Shaping a nanobody against a response regulator receiver domain

The surface we are looking at is the side of a helix and the loops that lie next to it. Leucine, isoleucine and serine side chains line the helix, with acidic residues at its edges, and alongside runs a short stretch carrying a lysine, a proline, a phenylalanine and an aspartate. It belongs to a response regulator receiver domain-containing protein from Pelagibacterium luteolum, and our binder is a nanobody of 119 residues.

Here is the target: MIRVLYVEDESLLAISVEEVMESEGYRVQLAHDGDEGLELASSFNPQIIVTDYMMPRLDGLSMVRKLREAGVTVPVIVTTAVPEESLSPELQEQYDIYLGKPFTDAEIIDALRRFNVTV

And here is the starting nanobody: EVQLVESGGGLVQPGGSLRLSCAASGRTSSILTVGWFRQAPGQEREFVALIRWRSGRTDYSDSAKGRFTISRDNAKNTVYLQMNSLKPEDTGVYFCAAVGPGNLFDYYWGQGTQVTVSS

Predicted structure:
């Protein structure tokens, strides 16, 4: 199963999206903030990262930047209500797919399928 | 459409117990997760507990672990929150929320039930 690290601080949303991904055959590890995401990236060894942007303390794109600096190169989907055109070019370099909130179950699955990840 | 009706709130002394109920009606076969949230005056709603509708797996907030138990009665489409060892900081309005496919961000909320823990 393809391993997905999902970083989202809203608990009901996080668990519901996890259920959607698991029903489509993904193995999901939740992280509820950016610091937890950093820790779990090394132990879970994800093949895809899906992260919210606006989170307290360590935001999702700052988390991804730290992972990139540590040599992590896996594909990243950013999920956020912040319009993509409002993100600086430096922030846009941190992710591979932008998925605007609100998104549907079909949209998150379609985004995941766009990556060519080998099991 | 899903409708949620909470019940079981009330006034209780510290150390006491309450059992909250969340009765679901409508298209309940489409529910992915059900959660309990609470809101003290002047605070944002905070996560308490959730249950995954199909698998029955549960998660709890740190403040709820060891004291609260979420469960589901499949025959009645009802989710319960058993609250033991109640503390004054548990005071607030308790809301039940449900999420289904295609509705990940537009949760179905109940009207809430008041829980007051005071000596």
């Amino acid at each position: 199963m393809i391993r997905v690290l999902y970083v989202e601080d809203e608990s009901l949303l996080a668990i519901s999206v996890e259920e959607v991904m698991e029903s489509e055959g993904y193995r999901v590890q939740l992280a509820h903030d950016g610091d937890e995401g950093l820790e779990l990236a090394s132990s879970f060894n994800p093949q895809i990262i899906v992260t919210d942007y606006m989170m307290p303390r360590l935001d999702g794109l700052s988390m991804v930047r730290k992972l990139r600096e540590a040599g992590v190169t896996v594909p990243v989907i950013v999920t956020t209500a912040v319009p993509e055109e409002s993100l600086s070019p430096e922030l846009q370099e941190q992710y591979d797919i932008y998925l605007g909130k609100p998104f549907t179950d079909a949209e998150i699955i379609d985004a995941l399928r766009r990556f060519n990840v080998t099991v | 459409e899903v409708q949620l009706v909470e019940s079981g709130g009330g006034l209780v002394q510290p150390g006491g117990s309450l059992r909250l109920s969340c009765a679901a009606s409508g298209r309940t076969s489409s529910i992915l997760t059900v959660g309990w949230f609470r809101q003290a005056p002047g605070q944002e709603r905070e996560f308490v507990a959730l249950i995954r509708w199909r698998s029955g797996r549960t998660d709890y907030s740190d403040s709820a672990k060891g004291r609260f138990t979420i469960s589901r009665d499949n025959a009645k489409n009802t989710v319960y929150l058993q609250m033991n060892s109640l503390k004054p900081e548990d005071t607030g309005v308790y809301f039940c929320a449900a999420v289904g496919p295609g509705n990940l961000f537009d949760y179905y909320w109940g009207q809430g039930t008041q829980v007051t823990v005071s000596s």

Nothing here is measured: the structures are predicted, and every effect on binding is a computed judgment of the modelled interface. Residues are numbered sequentially along each chain, without an antibody numbering scheme.

At the outset, the nanobody's framework residues Phe37 and Phe47 lie against the target's Leu12 and Ser11, respectively. Its CDR1 and CDR2 loops meet the helix, with Arg52 forming salt bridges to the target's Glu18 and Glu19, while CDR3 reaches across to the target's stretch from Lys101 to Asp105. Each candidate makes one substitution in the incumbent, the best design so far, and is compared with it.

Candidate 1. We begin in CDR3 with glycine 102 to tyrosine. The glycine's backbone makes a hydrogen bond to the target's Asp105. This candidate is a poorer predicted binder, and it has no dependable pose from which to read new contacts. A bulky aromatic ring may be hard to accommodate at this point in the loop. The starting design remains the incumbent.

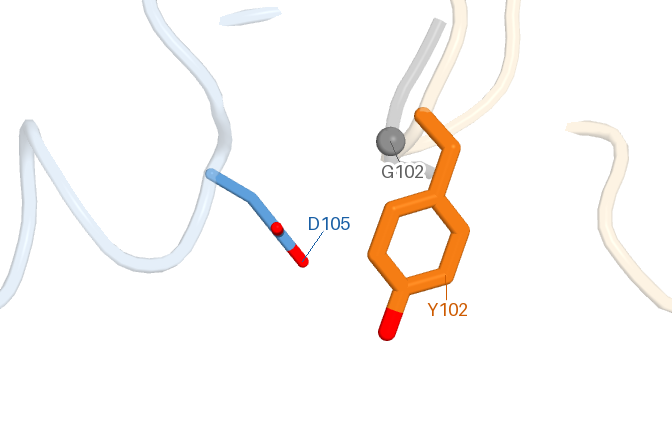
Glycine 102 to tyrosine near the target's Asp105, with the old residue in gray, the new one in orange and the target's residues in blue. In every panel, a dashed line is a polar contact in that particular model; some don't hold up in repeat predictions, and the text doesn't count them.

Candidate 2. Next is valine 99 to glycine, also in CDR3, where the valine rests against Leu12 and Ser16 of the target helix. Predicted binding is essentially unchanged. The glycine makes no lasting contact with the target, but the binder's Leu104 now reaches the target's Val17. Either the valine contributes little or the new packing makes up for it. We keep the valine.

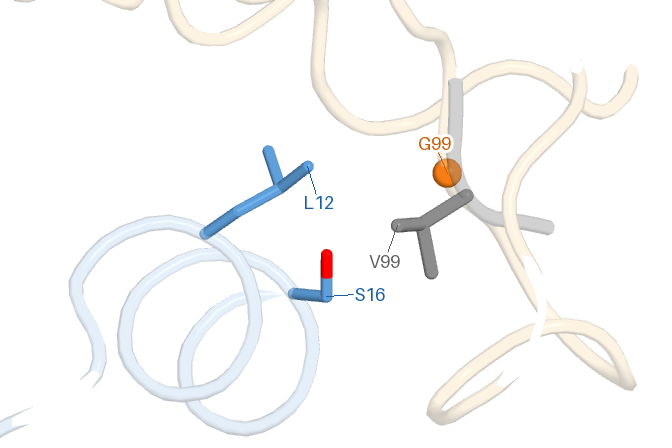
Valine 99 to glycine, shown with the target's Leu12 and Ser16.

Candidate 3. Now take glycine 102 to aspartate, at the position whose backbone hydrogen-bonds to the target's Asp105. Computed binding goes up. The new aspartate sits close to Asp105, one negative charge beside another, so its own contacts do not explain the gain. Elsewhere, though, the binder's Pro101 comes to rest on Asp105, and its Leu104 meets the target's Val17. Perhaps a short polar side chain helps the loop settle in a way the large tyrosine cannot. This becomes the incumbent.

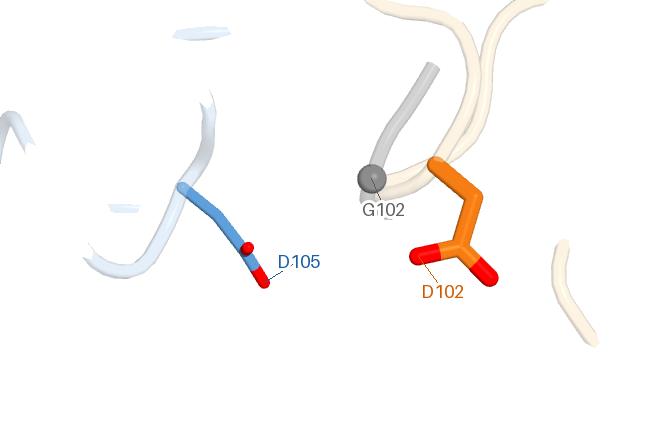
Glycine 102 to aspartate, beside the target's Asp105.

Candidate 4. Further along CDR3 we have tyrosine 107 to glycine. The tyrosine lies against the target's Leu12 and hydrogen-bonds to the backbone of Leu13. The modelled interface deteriorates sharply, and the nanobody can no longer be placed with confidence. Tyrosine offers a broad ring to cover nonpolar surface and a hydroxyl to meet polar groups at the start of a helix, and losing both is the likely cost. The tyrosine stays.

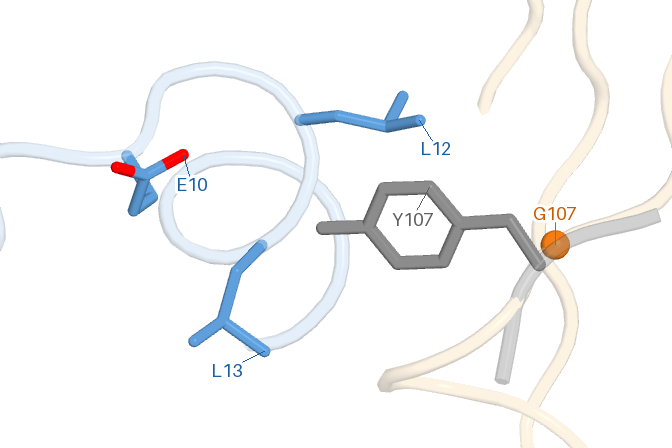
Tyrosine 107 to glycine, with the target's Glu10, Leu12 and Leu13.

Candidate 5. Here the substitution is phenylalanine 105 to glycine. This CDR3 ring is in contact with the target's Leu13, Lys101, Pro102 and Phe103. The result is a much better predicted binder. The glycine only grazes Leu13, Lys101 and Pro102, but the interface shifts around it. The binder's Pro101 gains a backbone-to-backbone hydrogen bond with the target's Asp105, Phe37 reaches Glu10, and Thr33 trades Ile15 for Leu12. Meanwhile the binder's Arg52 loses its salt bridge to Glu19, and Leu104 leaves Ser16. My reading is that the ring, for all its contacts, keeps the loop from seating well, and that glycine gives it room or flexibility. We carry Gly105 forward together with Asp102.

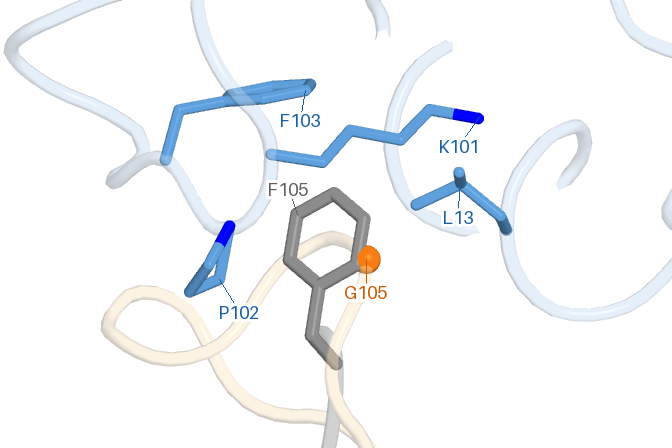
Phenylalanine 105 to glycine, with the target's Leu13, Lys101, Pro102 and Phe103.

Candidate 6. Next door is leucine 104 to alanine. In the incumbent, this CDR3 leucine nestles among the target's Leu13, Val17, Phe103 and Thr104, and its backbone hydrogen-bonds to that of Phe103. Predicted binding is greatly reduced, with no reliable pose. Alanine could in principle keep the backbone bond, so the loss probably comes from the side chain: a methyl group cannot fill the largely hydrophobic space between helix and loop. Leucine is retained.

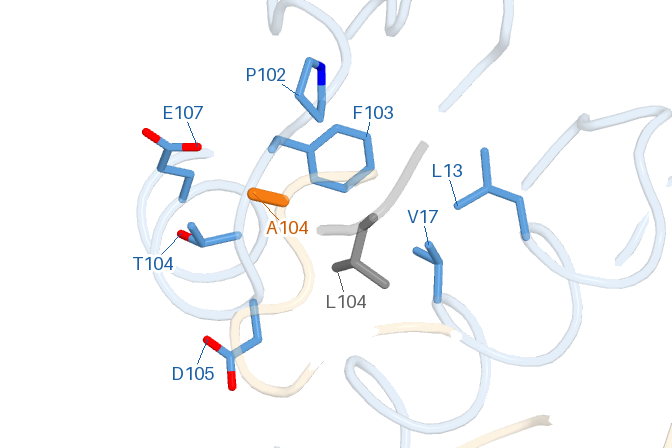
Leucine 104 to alanine, laid onto the earlier design's pose, among target residues including Leu13, Val17, Phe103 and Thr104.

Candidate 7. We return to CDR3 for tyrosine 107 to aspartate. The tyrosine now lies against the target's Glu10, Leu12 and Leu13, with hydrogen bonds to Glu10 and the Leu13 backbone. The modelled interaction gets far weaker, and the placement of the nanobody becomes uncertain. Like glycine, aspartate has no ring to cover the leucines, and it would also bring a negative charge toward Glu10. Polarity alone does not seem to be enough, and the incumbent stands.

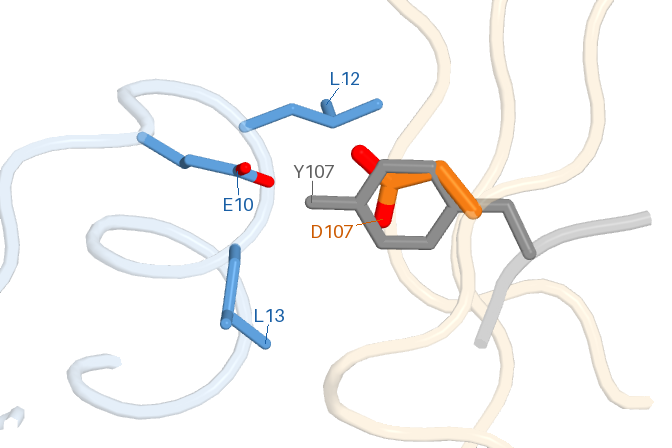
Tyrosine 107 to aspartate, with the target's Glu10, Leu12 and Leu13.

Candidate 8. Over in CDR2, consider arginine 54 to serine. The arginine has no persistent contact with the target. Computed binding stays about level. The serine just brushes the target's Glu19, which suggests a peripheral position where the positive charge does little, even with an acid nearby. With nothing gained, the arginine stays.

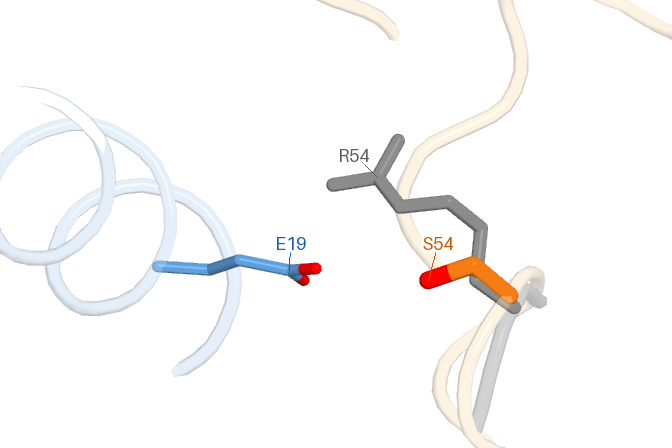
Arginine 54 to serine, near the target's Glu19.

Candidate 9. At the same site comes arginine 54 to tryptophan, again replacing a side chain that does not regularly engage the target. This time predicted binding is reduced. The tryptophan finds no stable partner either, and packing is lost elsewhere: the binder's Phe37 leaves Glu10, Leu50 leaves Ser11, and Leu104 leaves Leu13. The large ring may disturb CDR2 or tilt the nanobody, though no direct contact accounts for it. The substitution is dropped.

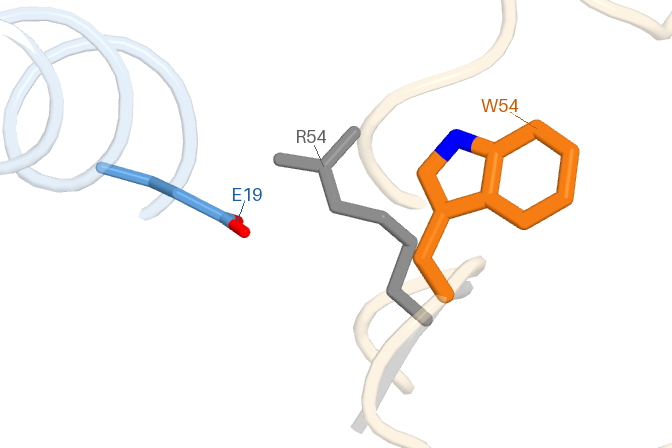
Arginine 54 to tryptophan, shown with the target's Glu19.

Candidate 10. In CDR1 we try threonine 33 to tyrosine. The threonine touches the target's Leu12 and hydrogen-bonds to Ser16. Computed binding goes down steeply, and no trustworthy pose emerges. Both side chains carry a hydroxyl, but tyrosine holds it much farther from the backbone. So close to the helix, the ring probably has no room, and its hydroxyl would overshoot the serine. We keep the threonine.

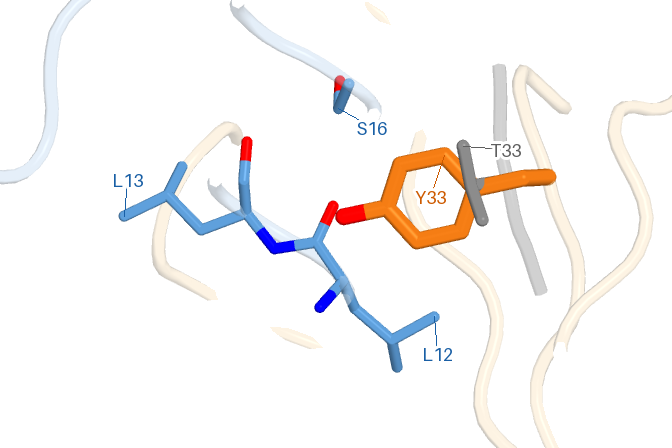
Threonine 33 to tyrosine, with the target's Leu12, Leu13 and Ser16.

Candidate 11. Now glycine 105 to methionine, where the CDR3 glycine only skims the target's Leu13, Lys101 and Pro102. This is a far poorer predicted binder, without a well-defined position on the target. Methionine is flexible and hydrophobic, yet like the original phenylalanine it fares much worse than glycine. The loop appears to need either the empty space or the backbone shapes that glycine permits, so Gly105 remains.

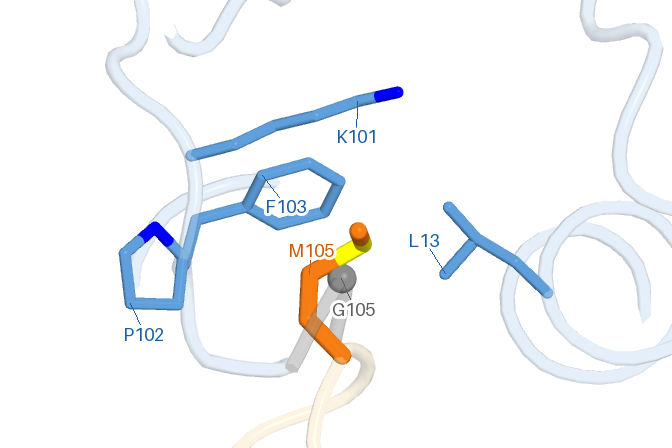
Glycine 105 to methionine, with the target's Leu13, Lys101, Pro102 and Phe103.

Candidate 12. At the base of CDR3 we have alanine 97 to lysine. The alanine makes only a glancing contact with the target's Leu12. The modelled interface deteriorates severely, leaving the pose unresolved. You might expect a lysine to find the target's Glu10, but more likely its long, charged side chain is crowded into the nonpolar surroundings of Leu12. The alanine stays.

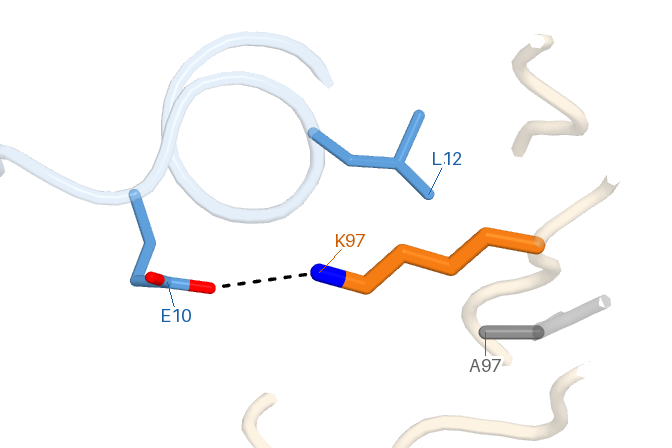
Alanine 97 to lysine, with the target's Glu10 and Leu12.

Candidate 13. Next, leucine 104 to valine. Recall that the leucine sits among the target's Leu13, Val17, Phe103 and Thr104, with a backbone hydrogen bond to Phe103. Predicted binding falls a long way, and there is no convincing pose. Valine is hydrophobic too, but it is shorter and branches right next to the backbone. Taken with the alanine result, this suggests that reach and shape matter here. The incumbent is unchanged.

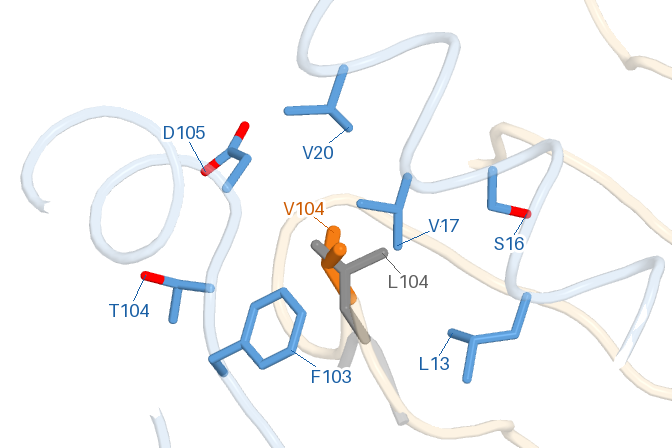
Leucine 104 to valine, among target residues including Leu13, Val17, Val20 and Phe103.

Candidate 14. In CDR2 we come to leucine 50 to phenylalanine. The leucine lies across the target's Ser11, Leu12 and Ile15. The modelled interaction gets weaker. The phenylalanine keeps Leu12 and Ile15 but loses Ser11. Nearby, the binder's Thr33 gains Ile15 and Arg52 gains Glu19, while farther off Phe37 parts from Glu10, and Leu104 from Leu13 and Thr104. The larger ring seems to shift the nanobody on the helix at the expense of CDR3. We stay with leucine.

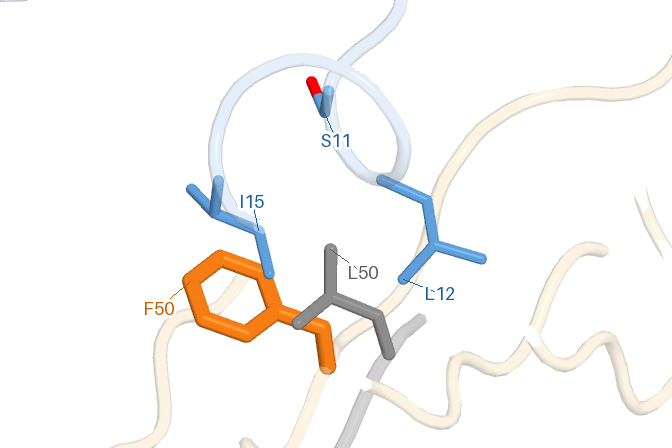
Leucine 50 to phenylalanine, with the target's Ser11, Leu12 and Ile15.

Candidate 15. Then there is alanine 97 to glycine, removing the methyl group from a residue that lightly touches the target's Leu12. Computed binding goes down by a wide margin. The glycine still grazes Leu12, and the binder's Leu32 picks up Ser16, but Phe37 and Tyr107 both lose their packing on Glu10, and Leu104 loses Thr104. That is a large effect for so slight a contact. Alanine may support the base of CDR3, where glycine is too loose and lysine too big. It is retained.

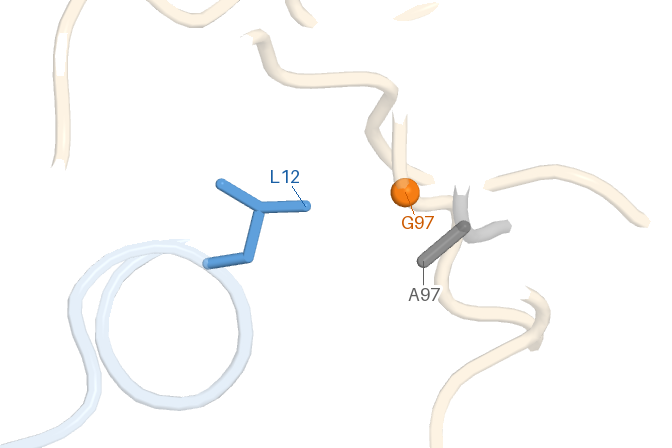
Alanine 97 to glycine, beside the target's Leu12.

Candidate 16. Consider leucine 104 to glutamine, once more in the space bounded by the target's Leu13, Val17, Phe103 and Thr104. Predicted binding is heavily reduced, and the nanobody finds no assured placement. Glutamine has the length that alanine and valine lack, but it would put a polar amide in a greasy site. Together, these variants suggest that the position needs both leucine's shape and its hydrophobicity, and leucine stays.

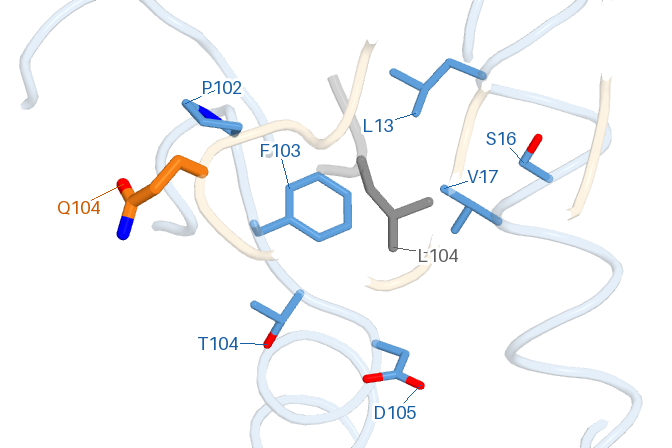
Leucine 104 to glutamine, laid onto the earlier design's pose, with target residues including Leu13, Val17, Phe103 and Thr104.

Candidate 17. Also in CDR3 is proline 101 to arginine. The proline rests on the target's Asp105, and their backbones share a hydrogen bond. The modelled interface improves greatly. Arginine preserves both interactions and adds a salt bridge to Asp105. The binder's Leu32 also gains Ser16, Phe47 gains Leu12, and Asn103 gains Pro102, while Thr33 leaves Leu12, Phe37 leaves Glu10, and Leu104 leaves Leu13. The charge pairing is the likeliest reason for the gain, and the arginine may also offset the binder's neighboring Asp102. This is the new incumbent.

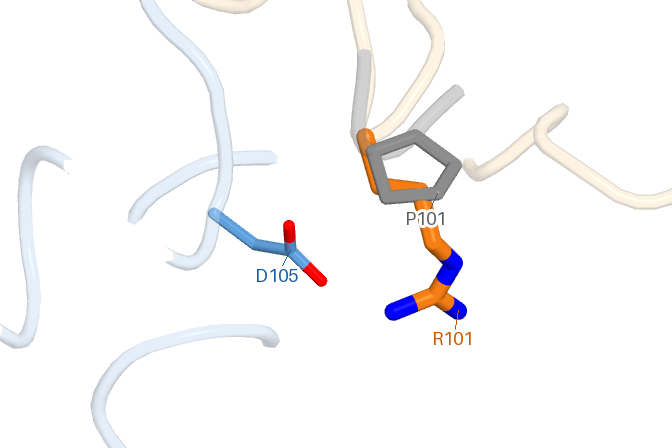
Proline 101 to arginine, with the target's Asp105.

Candidate 18. Back in CDR1, we have threonine 33 to leucine. The threonine now lies against the target's Ile15 and still hydrogen-bonds to Ser16. The candidate is a much poorer predicted binder. Leucine contacts Leu12, Ile15 and Ser16, but the hydrogen bond is gone. The binder's Arg52 moves from Ile15 to Glu19, and Leu50 loses Ser11. As with tyrosine, a larger side chain seems unable to replace a compact one with a well-placed hydroxyl. Threonine is kept.

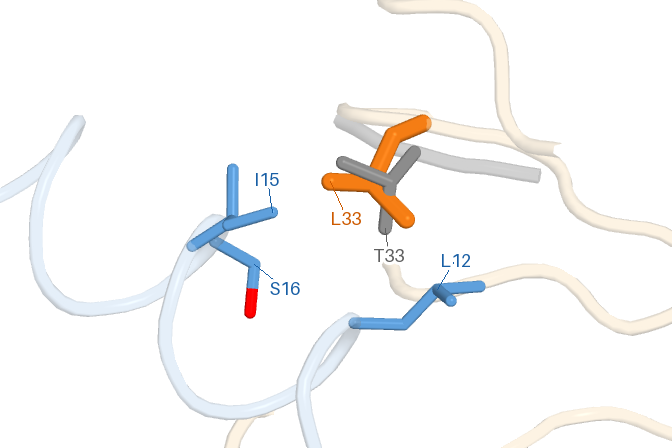
Threonine 33 to leucine, with the target's Leu12, Ile15 and Ser16.

The best design overall is therefore candidate 17, which combines glycine 102 to aspartate, phenylalanine 105 to glycine and proline 101 to arginine, all in CDR3. It is a far better predicted binder than the starting nanobody, and its interface is modelled with confidence.

Here is its sequence: EVQLVESGGGLVQPGGSLRLSCAASGRTSSILTVGWFRQAPGQEREFVALIRWRSGRTDYSDSAKGRFTISRDNAKNTVYLQMNSLKPEDTGVYFCAAVGRDNLGDYYWGQGTQVTVSS

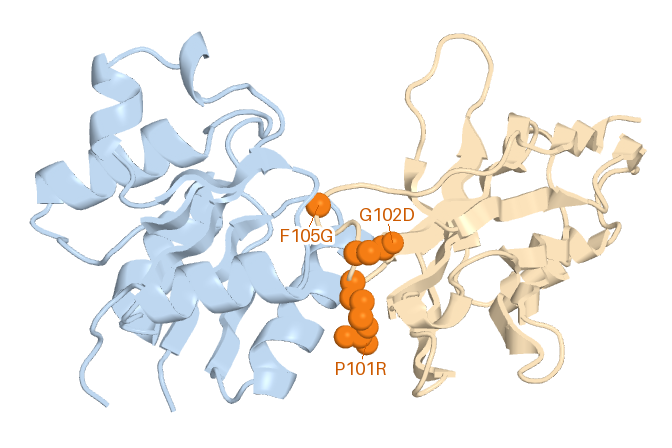
The whole final complex, with the target in pale blue, the binder in pale orange and the side chains that differ from the start as orange spheres.

So what does this target want? Along its helix, the predictions favor close-fitting nonpolar cover for Leu12, Leu13 and Ile15, with well-placed hydroxyl groups. That means a tyrosine at binder position 107, spanning the leucines and hydrogen-bonding to Glu10, a compact threonine at 33 for Ser16, and a leucine at 50. The framework's Phe37 and Phe47 also cover Leu12, though neither is varied here.

Between helix and loop, the predictions favor leucine at binder position 104, which in the final design meets the target's Ser16, Val17, Val20, Phe103 and Asp105 and pairs its backbone with Phe103. They favor an arginine at 101 to engage Asp105. They also prefer several residues that have little direct contact: alanine at 97, glycine at 105 and, for less clear reasons, aspartate at 102.

The things to avoid, on these predictions, are added bulk at binder positions 33, 50, 97 and 105, large aromatic rings at 54 and 102, glycine at 97, a shorter or polar side chain at 104, and removal of the ring at 107. This surface seems to reward a well-seated CDR3 more than extra side chain pressed against it.